# Designing a minibinder against a tRNA methyltransferase

How does a small protein grip a surface where glycines and alanines lie among greasy side chains and charged ones? Covering nonpolar atoms releases ordered water, but covering a polar group takes away its hydrogen bonds unless the binder replaces them. The surface here belongs to tRNA (adenine22-N1)-methyltransferase from Acidaminococcaceae, and the binder has 79 residues. All structures and binding effects below are model predictions, not experimental findings.

Target sequence: MLRIGERLQTVASLVPVCHTMADIGTDHGYVPACLALSGQCRRVIASDIAEGPCQAAIETRNKYKLHNEMEIRMAPGLQGLRAGEAETVVIAGMGGATIAGILEESPEIAASVTTFVLQPMNAAGLLRRWLVQHGYRIAEETLCKENKHIYSIIKAVHGEGKQDLSPLEEEFGPCILEKKPALWQEYIEGKSEHYRRLLRQMAASPAAVNSAKYNNLKKLLAQVDGLIHKSV

Starting binder: MEYDPYDIPFESVEDFINNPELRAAAIRYVREQQEDLGEFDPDPGIRDLTYYLKFAQGLTKAEKEELERAIRKMIEEDE

In the starting model, the binder's third helix makes most of the contacts, lying against the target from Gly95 to Glu105 and reaching target Leu126 and Trp130. Each variant is made from, and compared with, the best design so far, called the incumbent.

## The acidic edge and the binder's N-terminus

Binder Lys64, in the fourth helix, has no lasting contact with the target. Is Lys64 to Arg expected to increase affinity? Yes, an increase is expected, and this variant becomes the incumbent. Arg64 just grazes target Glu105, the binder shifts, and its Tyr52 gains contact with target Ala97. Such a light touch explains little, so the benefit may come from the new seating.

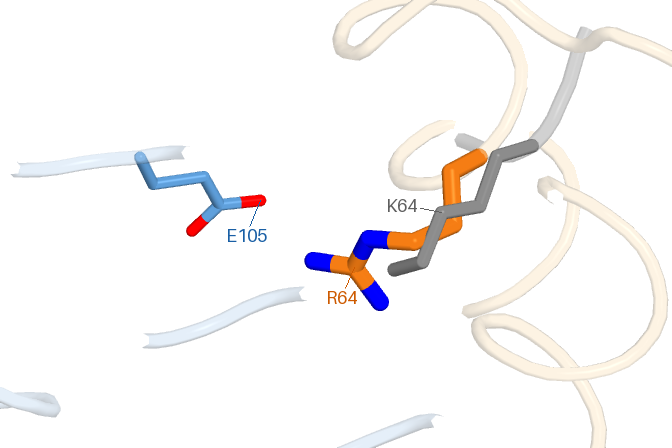
Lys64 to Arg near target Glu105, with the old side chain gray, the new one orange and target residues blue. In every panel, a dashed line is a polar contact in that particular model; the text counts only contacts that most of the models share.

Binder Lys54, in the third helix, forms a salt bridge with target Glu104. Is binding preserved in the Lys54 to Ala variant? No, predicted binding is greatly reduced. Alanine is short and uncharged, and makes no persistent contact. As this mutation comes alone, the lost charge pair is the likely cause.

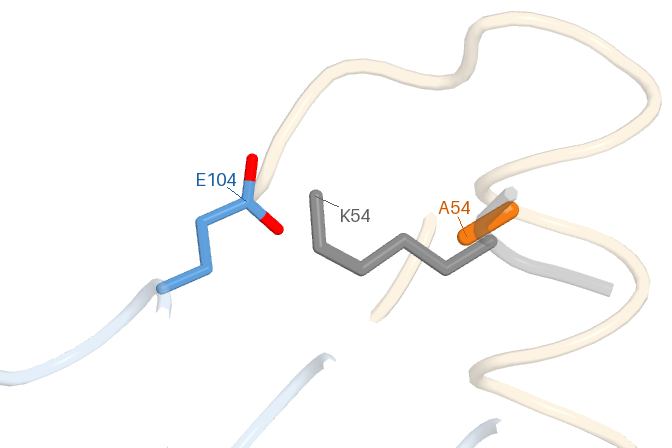
Lys54 to Ala beside target Glu104.

Binder Glu2 brushes target Leu198 and Gln201, while Asp43 and Ile75 stay clear of the target. Does a variant with Glu2 to Ile, Asp43 to Glu and Ile75 to Val gain or lose affinity? Neither; predicted affinity is about the same, and the incumbent stays. None of the new residues engages the target, and the old contacts at position 2 appear dispensable.

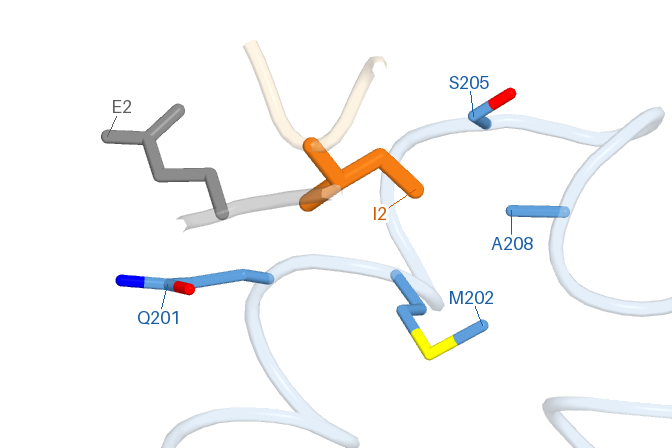
Glu2 to Ile with target Gln201, Met202, Ser205 and Ala208.

## The third helix and its surroundings

Binder Tyr52 rests on target Ala97, Ala123 and Leu126, Lys54 pairs with target Glu104, and Arg64 grazes target Glu105. If we introduce Tyr52 to Lys, Lys54 to Asn and Arg64 to Asn, does binding go down? Yes, it is predicted to drop sharply, with no reliable placement of the binder. Losing the salt bridge could suffice, and a charge on the nonpolar patch may add to the cost.

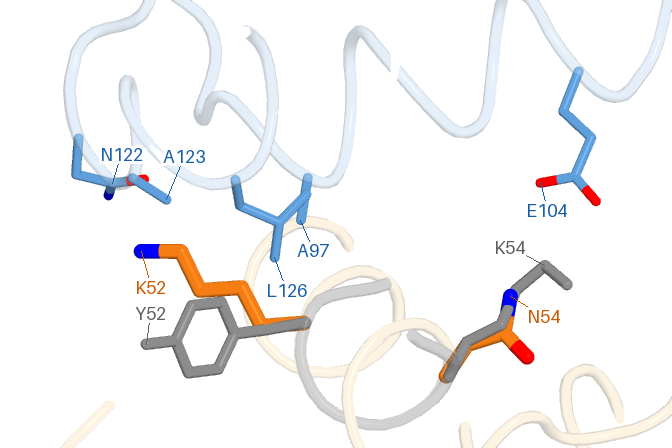
Tyr52 to Lys and Lys54 to Asn, overlaid on the earlier pose, with target Ala97, Glu104, Asn122, Ala123 and Leu126.

Binder Tyr51 lies across target Ala97, Thr98, Gly101 and Glu105, hydrogen bonding to the last. Asp4 pairs with target Lys213, and Glu2 brushes target Leu198 and Gln201. Are Glu2 to Asp, Asp4 to Glu and Tyr51 to Leu expected to increase affinity? No; a decrease is expected. Leu51 reaches only Ala97 and Gly101, Glu4 loses the salt bridge, and Asp2 skims Gln201. The binder shifts and finds contacts with target Gln201, Ser205 and Ser211, which apparently do not repay the losses.

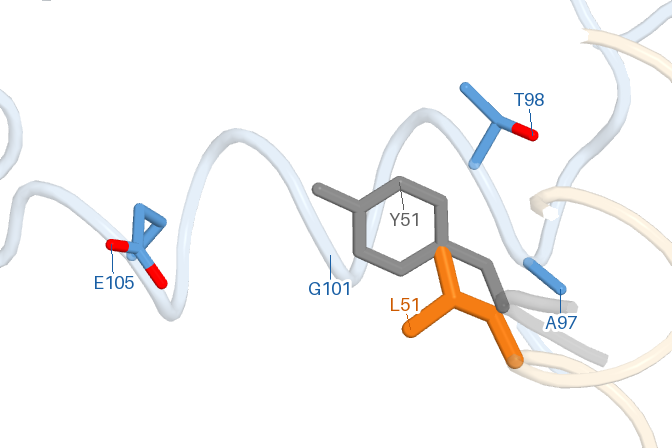
Tyr51 to Leu against target Ala97, Thr98, Gly101 and Glu105.

Binder Asp48 hydrogen bonds to target Thr98 and the Gly95 backbone. Phe55 fills a patch of target Ala97, Ala100, Gly101, Glu104, Leu126 and Trp130, and Glu2 keeps its light contacts. Is binding preserved with Glu2 to Gln, Asp48 to Tyr and Phe55 to Ser? No, predicted binding is much reduced, and the pose becomes uncertain. Tyrosine may crowd the polar site, and serine would leave the patch bare.

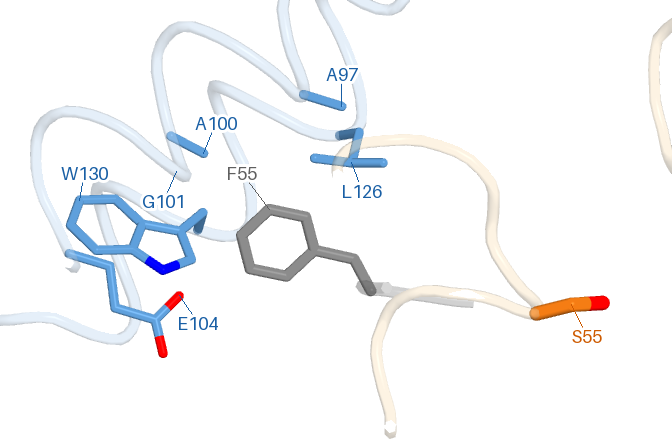
Phe55 to Ser, overlaid on the earlier pose, with target Ala97, Ala100, Gly101, Glu104, Leu126 and Trp130.

Binder Lys61, in the fourth helix, just reaches target Glu105. Does the Lys61 to Arg variant gain or lose affinity? Neither; predicted affinity is essentially conserved, and the incumbent stays. Arg61 keeps the charge but forms no stable contact, suggesting that the original touch matters little.

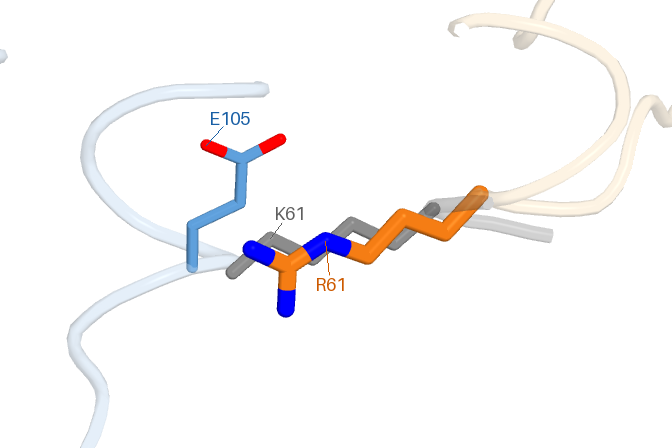
Lys61 to Arg near target Glu105.

Binder Arg47 leans on target Thr98, Tyr51 spans target Ala97 to Glu105, and Phe55 reaches target Leu126 and Trp130. If we introduce Arg47 to Gln, Tyr51 to Ser and Phe55 to Met, does binding go down? Yes, the prediction falls steeply, and no trustworthy complex emerges. Methionine is hydrophobic but flexible, and probably cannot compensate when both flat rings go.

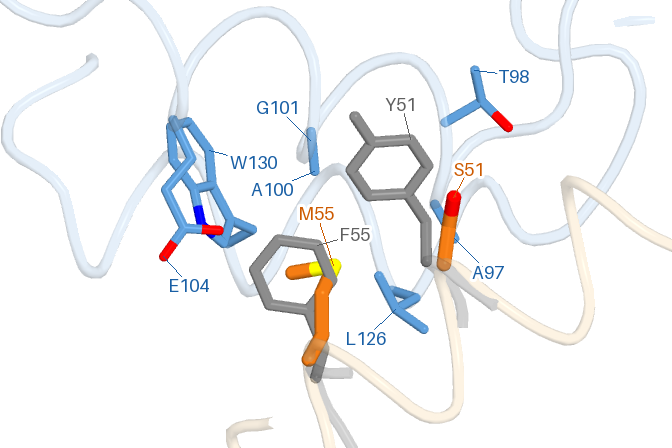
Phe55 to Met and Tyr51 to Ser with target Ala97, Thr98, Ala100, Gly101, Glu104, Leu126 and Trp130.

Binder Asp7 sits against target Lys213, while Tyr51 and Phe55 both cover target Ala97 and Gly101. Are Asp7 to Tyr, Tyr51 to Asn and Phe55 to Ile expected to increase affinity? No; a large decrease is expected, without a dependable pose. Small target residues leave room for broad rings, which asparagine and branched isoleucine probably cannot fill.

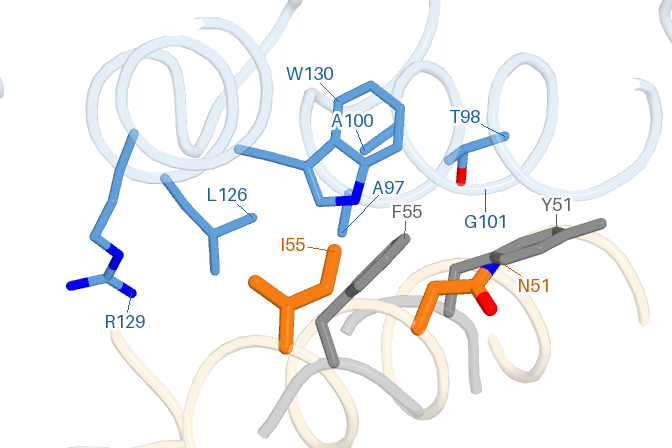
Phe55 to Ile and Tyr51 to Asn with target Ala97, Thr98, Ala100, Gly101, Leu126, Arg129 and Trp130.

Binder Asp4 pairs with target Lys213, Asp48 bonds to target Gly95 and Thr98, and Tyr51 bonds to target Glu105. Is binding preserved with Asp4 to Trp, Asp48 to Thr and Tyr51 to Ser? No, modelled binding is far weaker, and the binder has no clear position. The new hydroxyls may be too short-reaching to replace the old bonds, though no single mutation can be blamed.

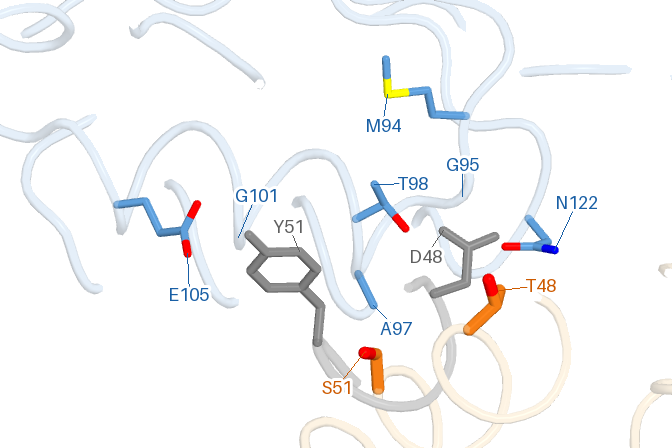
Tyr51 to Ser and Asp48 to Thr with target Met94, Gly95, Ala97, Thr98, Gly101, Glu105 and Asn122.

Binder Arg47 meets target Thr98, Tyr52 covers target Ala97, Ala123 and Leu126, and Arg64 grazes target Glu105. Does a variant with Arg47 to Gln, Tyr52 to Trp and Arg64 to Gln gain or lose affinity? It is predicted to lose affinity. Every new residue keeps its predecessor's partners, so the contacts do not explain the result. Removing positive charge near an acidic edge is one possibility.

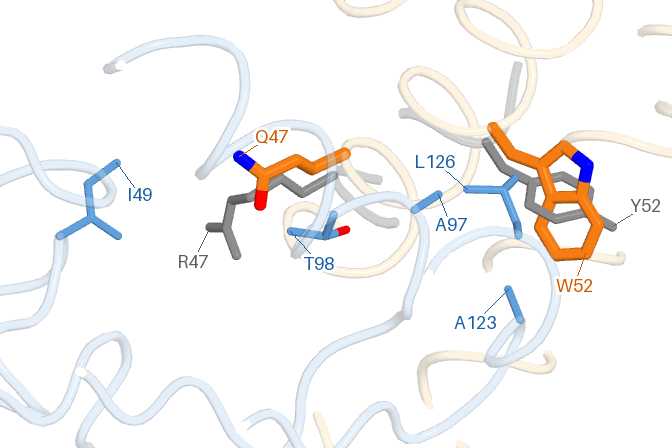
Tyr52 to Trp and Arg47 to Gln with target Ile49, Ala97, Thr98, Ala123 and Leu126.

## The second helix and the aromatic patch

Binder Asp36 and Leu37, in the second helix, have no regular target partners, and Glu2 brushes target Leu198 and Gln201. If we introduce Glu2 to Ile, Asp36 to Glu and Leu37 to Phe, does binding go down? No, it is predicted to go up, and all three mutations enter the incumbent. Glu36 reaches target His149, Phe37 meets target Met121 and Tyr151, and Ile2 stays free. The pose shifts, settling binder Lys61 against target Glu105. The longer side chains at 36 and 37 plausibly extend the interface, but their contributions cannot be separated.

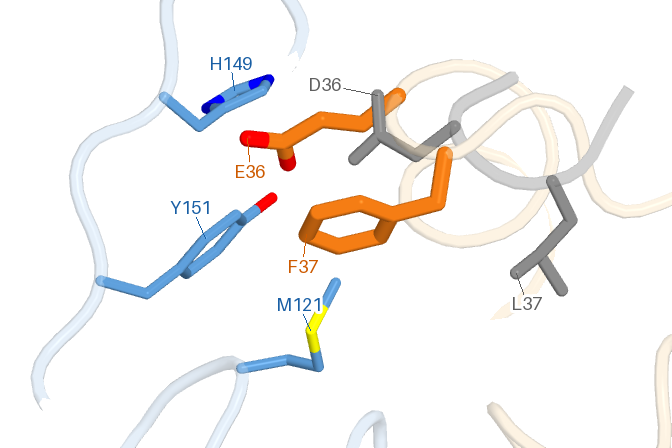
Leu37 to Phe and Asp36 to Glu, with the old binder overlaid on the new pose, beside target Met121, His149 and Tyr151.

Binder Tyr51 bonds to target Glu105, Tyr52 rests on target Ala97, Ala123 and Leu126, and Phe55 lies between target Glu104 and Trp130. Are Tyr51 to Phe, Tyr52 to Phe and Phe55 to Glu expected to increase affinity? No; a large decrease is expected, and the placement is unreliable. A carboxylate in a greasy patch beside Glu104 seems the likeliest cause, although both tyrosine hydroxyls also disappear.

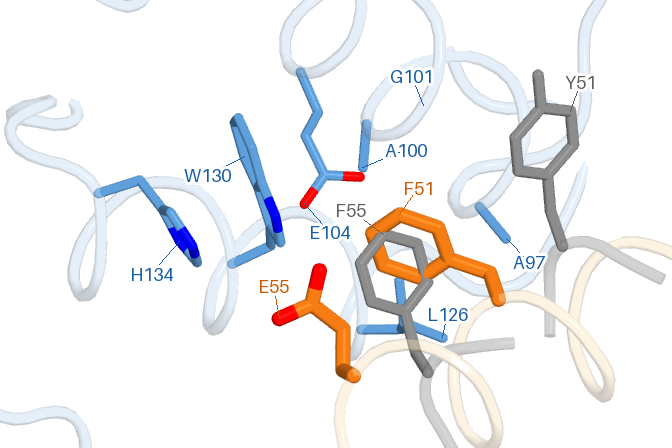
Tyr51 to Phe and Phe55 to Glu with target Ala97, Ala100, Gly101, Glu104, Leu126, Trp130 and His134.

Binder Tyr6 and Gly45 make no sustained contact, while Phe55 occupies the patch bordered by target Gly101 and Glu104. Is binding preserved with Tyr6 to Asp, Gly45 to Ile and Phe55 to Tyr? Preserved and improved, by prediction, so this variant becomes the incumbent. Tyr55 keeps the nonpolar contacts and adds hydrogen bonds to Glu104 and the Gly101 backbone. Binder Phe37 leaves target Met121, and Tyr52 leaves target Ala97. The new bonds are an attractive explanation, but Asp6 and Ile45, though clear of the target, could act through the binder's fold.

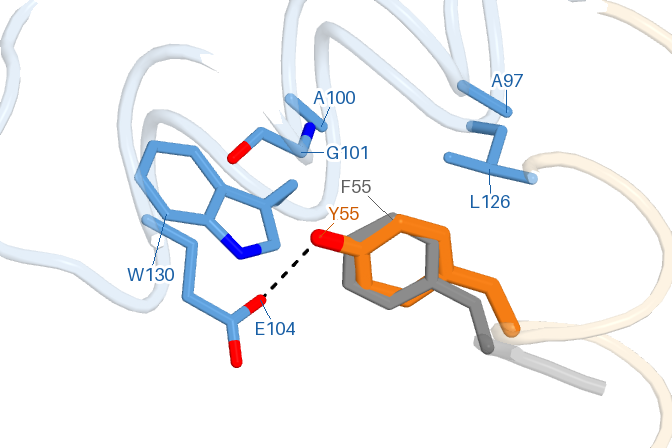
Phe55 to Tyr with target Ala97, Ala100, Gly101, Glu104, Leu126 and Trp130.

## The polar contacts and their neighbors

Binder Glu36 now forms a salt bridge with target Lys148 and a hydrogen bond with target His149. Asp48 bonds to target Gly95 and Thr98, and Met1 is free. Does a variant with Met1 to Ile, Glu36 to Phe and Asp48 to Val gain or lose affinity? It loses heavily in the prediction, leaving no credible pose. The aromatic residues are intact, which suggests that they cannot hold the interface once both carboxylates are gone.

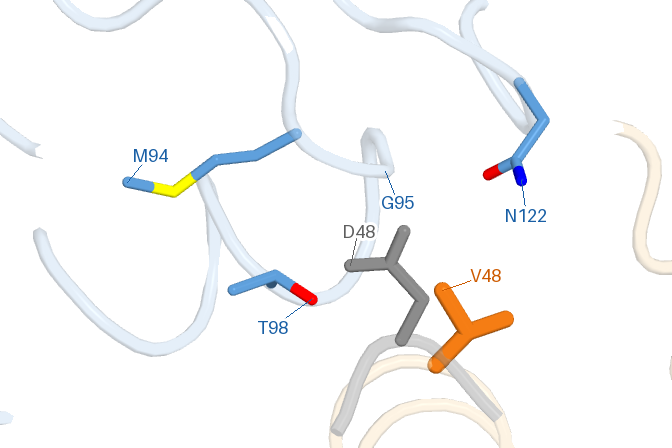
Asp48 to Val, overlaid on the earlier pose, with target Met94, Gly95, Thr98 and Asn122.

Binder Asp6 is free, Tyr51 spans target Ala97 to Glu105, and Lys54 pairs with target Glu104. If we introduce Asp6 to Tyr, Tyr51 to Asn and Lys54 to Tyr, does binding go down? Yes, it is predicted to drop. Tyr6 remains free, Asn51 touches Ala97 and bonds to target Thr98, and Tyr54 hydrogen bonds to Glu104. The binder shifts, its Arg47 leaves Thr98, and its Lys61 and Arg64 form salt bridges with Glu105. These replacements may explain why the loss is milder than with Lys54 to Ala.

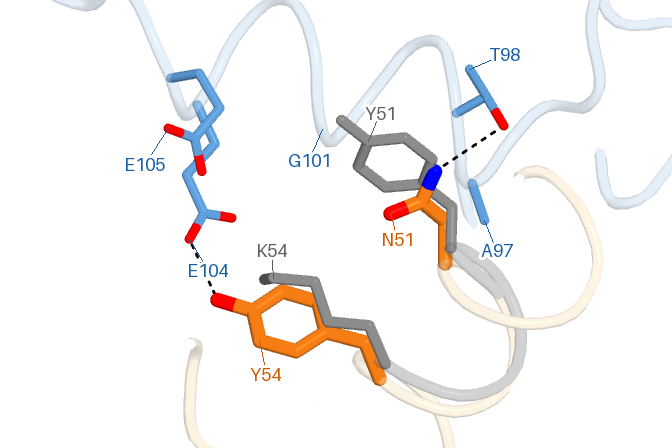
Tyr51 to Asn and Lys54 to Tyr with target Ala97, Thr98, Gly101, Glu104 and Glu105.

Binder Arg47 and Asp48 both meet target Thr98, Asp48 also bonds to target Gly95, and Tyr55 covers the patch by target Trp130, bonding at its rim. Are Arg47 to Asn, Asp48 to Phe and Tyr55 to Val expected to increase affinity? No; a large decrease is expected, and the pose is unresolved. Phenylalanine cannot replace the aspartate's hydrogen bonds, and valine is probably too small for the patch.

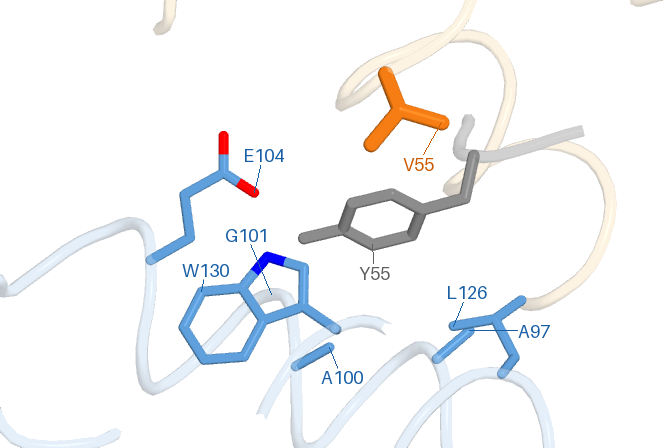
Tyr55 to Val, overlaid on the earlier pose, with target Ala97, Ala100, Gly101, Glu104, Leu126 and Trp130.

## What this target wants

The best design carries Glu2 to Ile, Tyr6 to Asp, Asp36 to Glu, Leu37 to Phe, Gly45 to Ile, Phe55 to Tyr and Lys64 to Arg. It is predicted to bind far better than the start, with a confidently modelled interface.

Final binder: MIYDPDDIPFESVEDFINNPELRAAAIRYVREQQEEFGEFDPDPIIRDLTYYLKYAQGLTKAEREELERAIRKMIEEDE

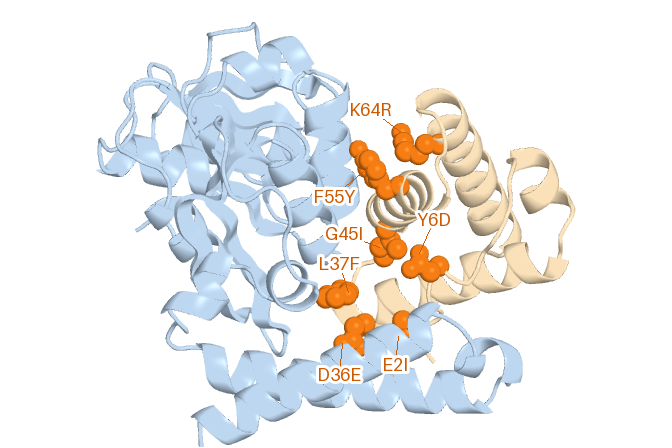
The final complex, with the target pale blue, the binder pale orange and side chains that differ from the start as orange spheres.

The predictions favor a third helix that lays rings over the target's small and nonpolar residues. Binder Tyr51 and Tyr55 cover Ala97 and Gly101 while bonding to the target's Glu105 and Glu104, respectively, and Tyr52 covers target Ala123 and Leu126. Around them, the favored binder has a positive Lys54 for target Glu104, a compact Asp48 for target Gly95 and Thr98, and Arg47 against Thr98. Arginine is preferred to lysine at position 64.

Farther out, the models favor acids at binder positions 4 and 36, specifically Asp4 for target Lys213 and Glu36 for target Lys148 and His149, with Phe37 also ending up against His149. They disfavor stripping the charge from position 54, replacing Asp48, or giving up the rings at 51 and 55. Of these warnings, only the one for position 54 rests on an isolated mutation.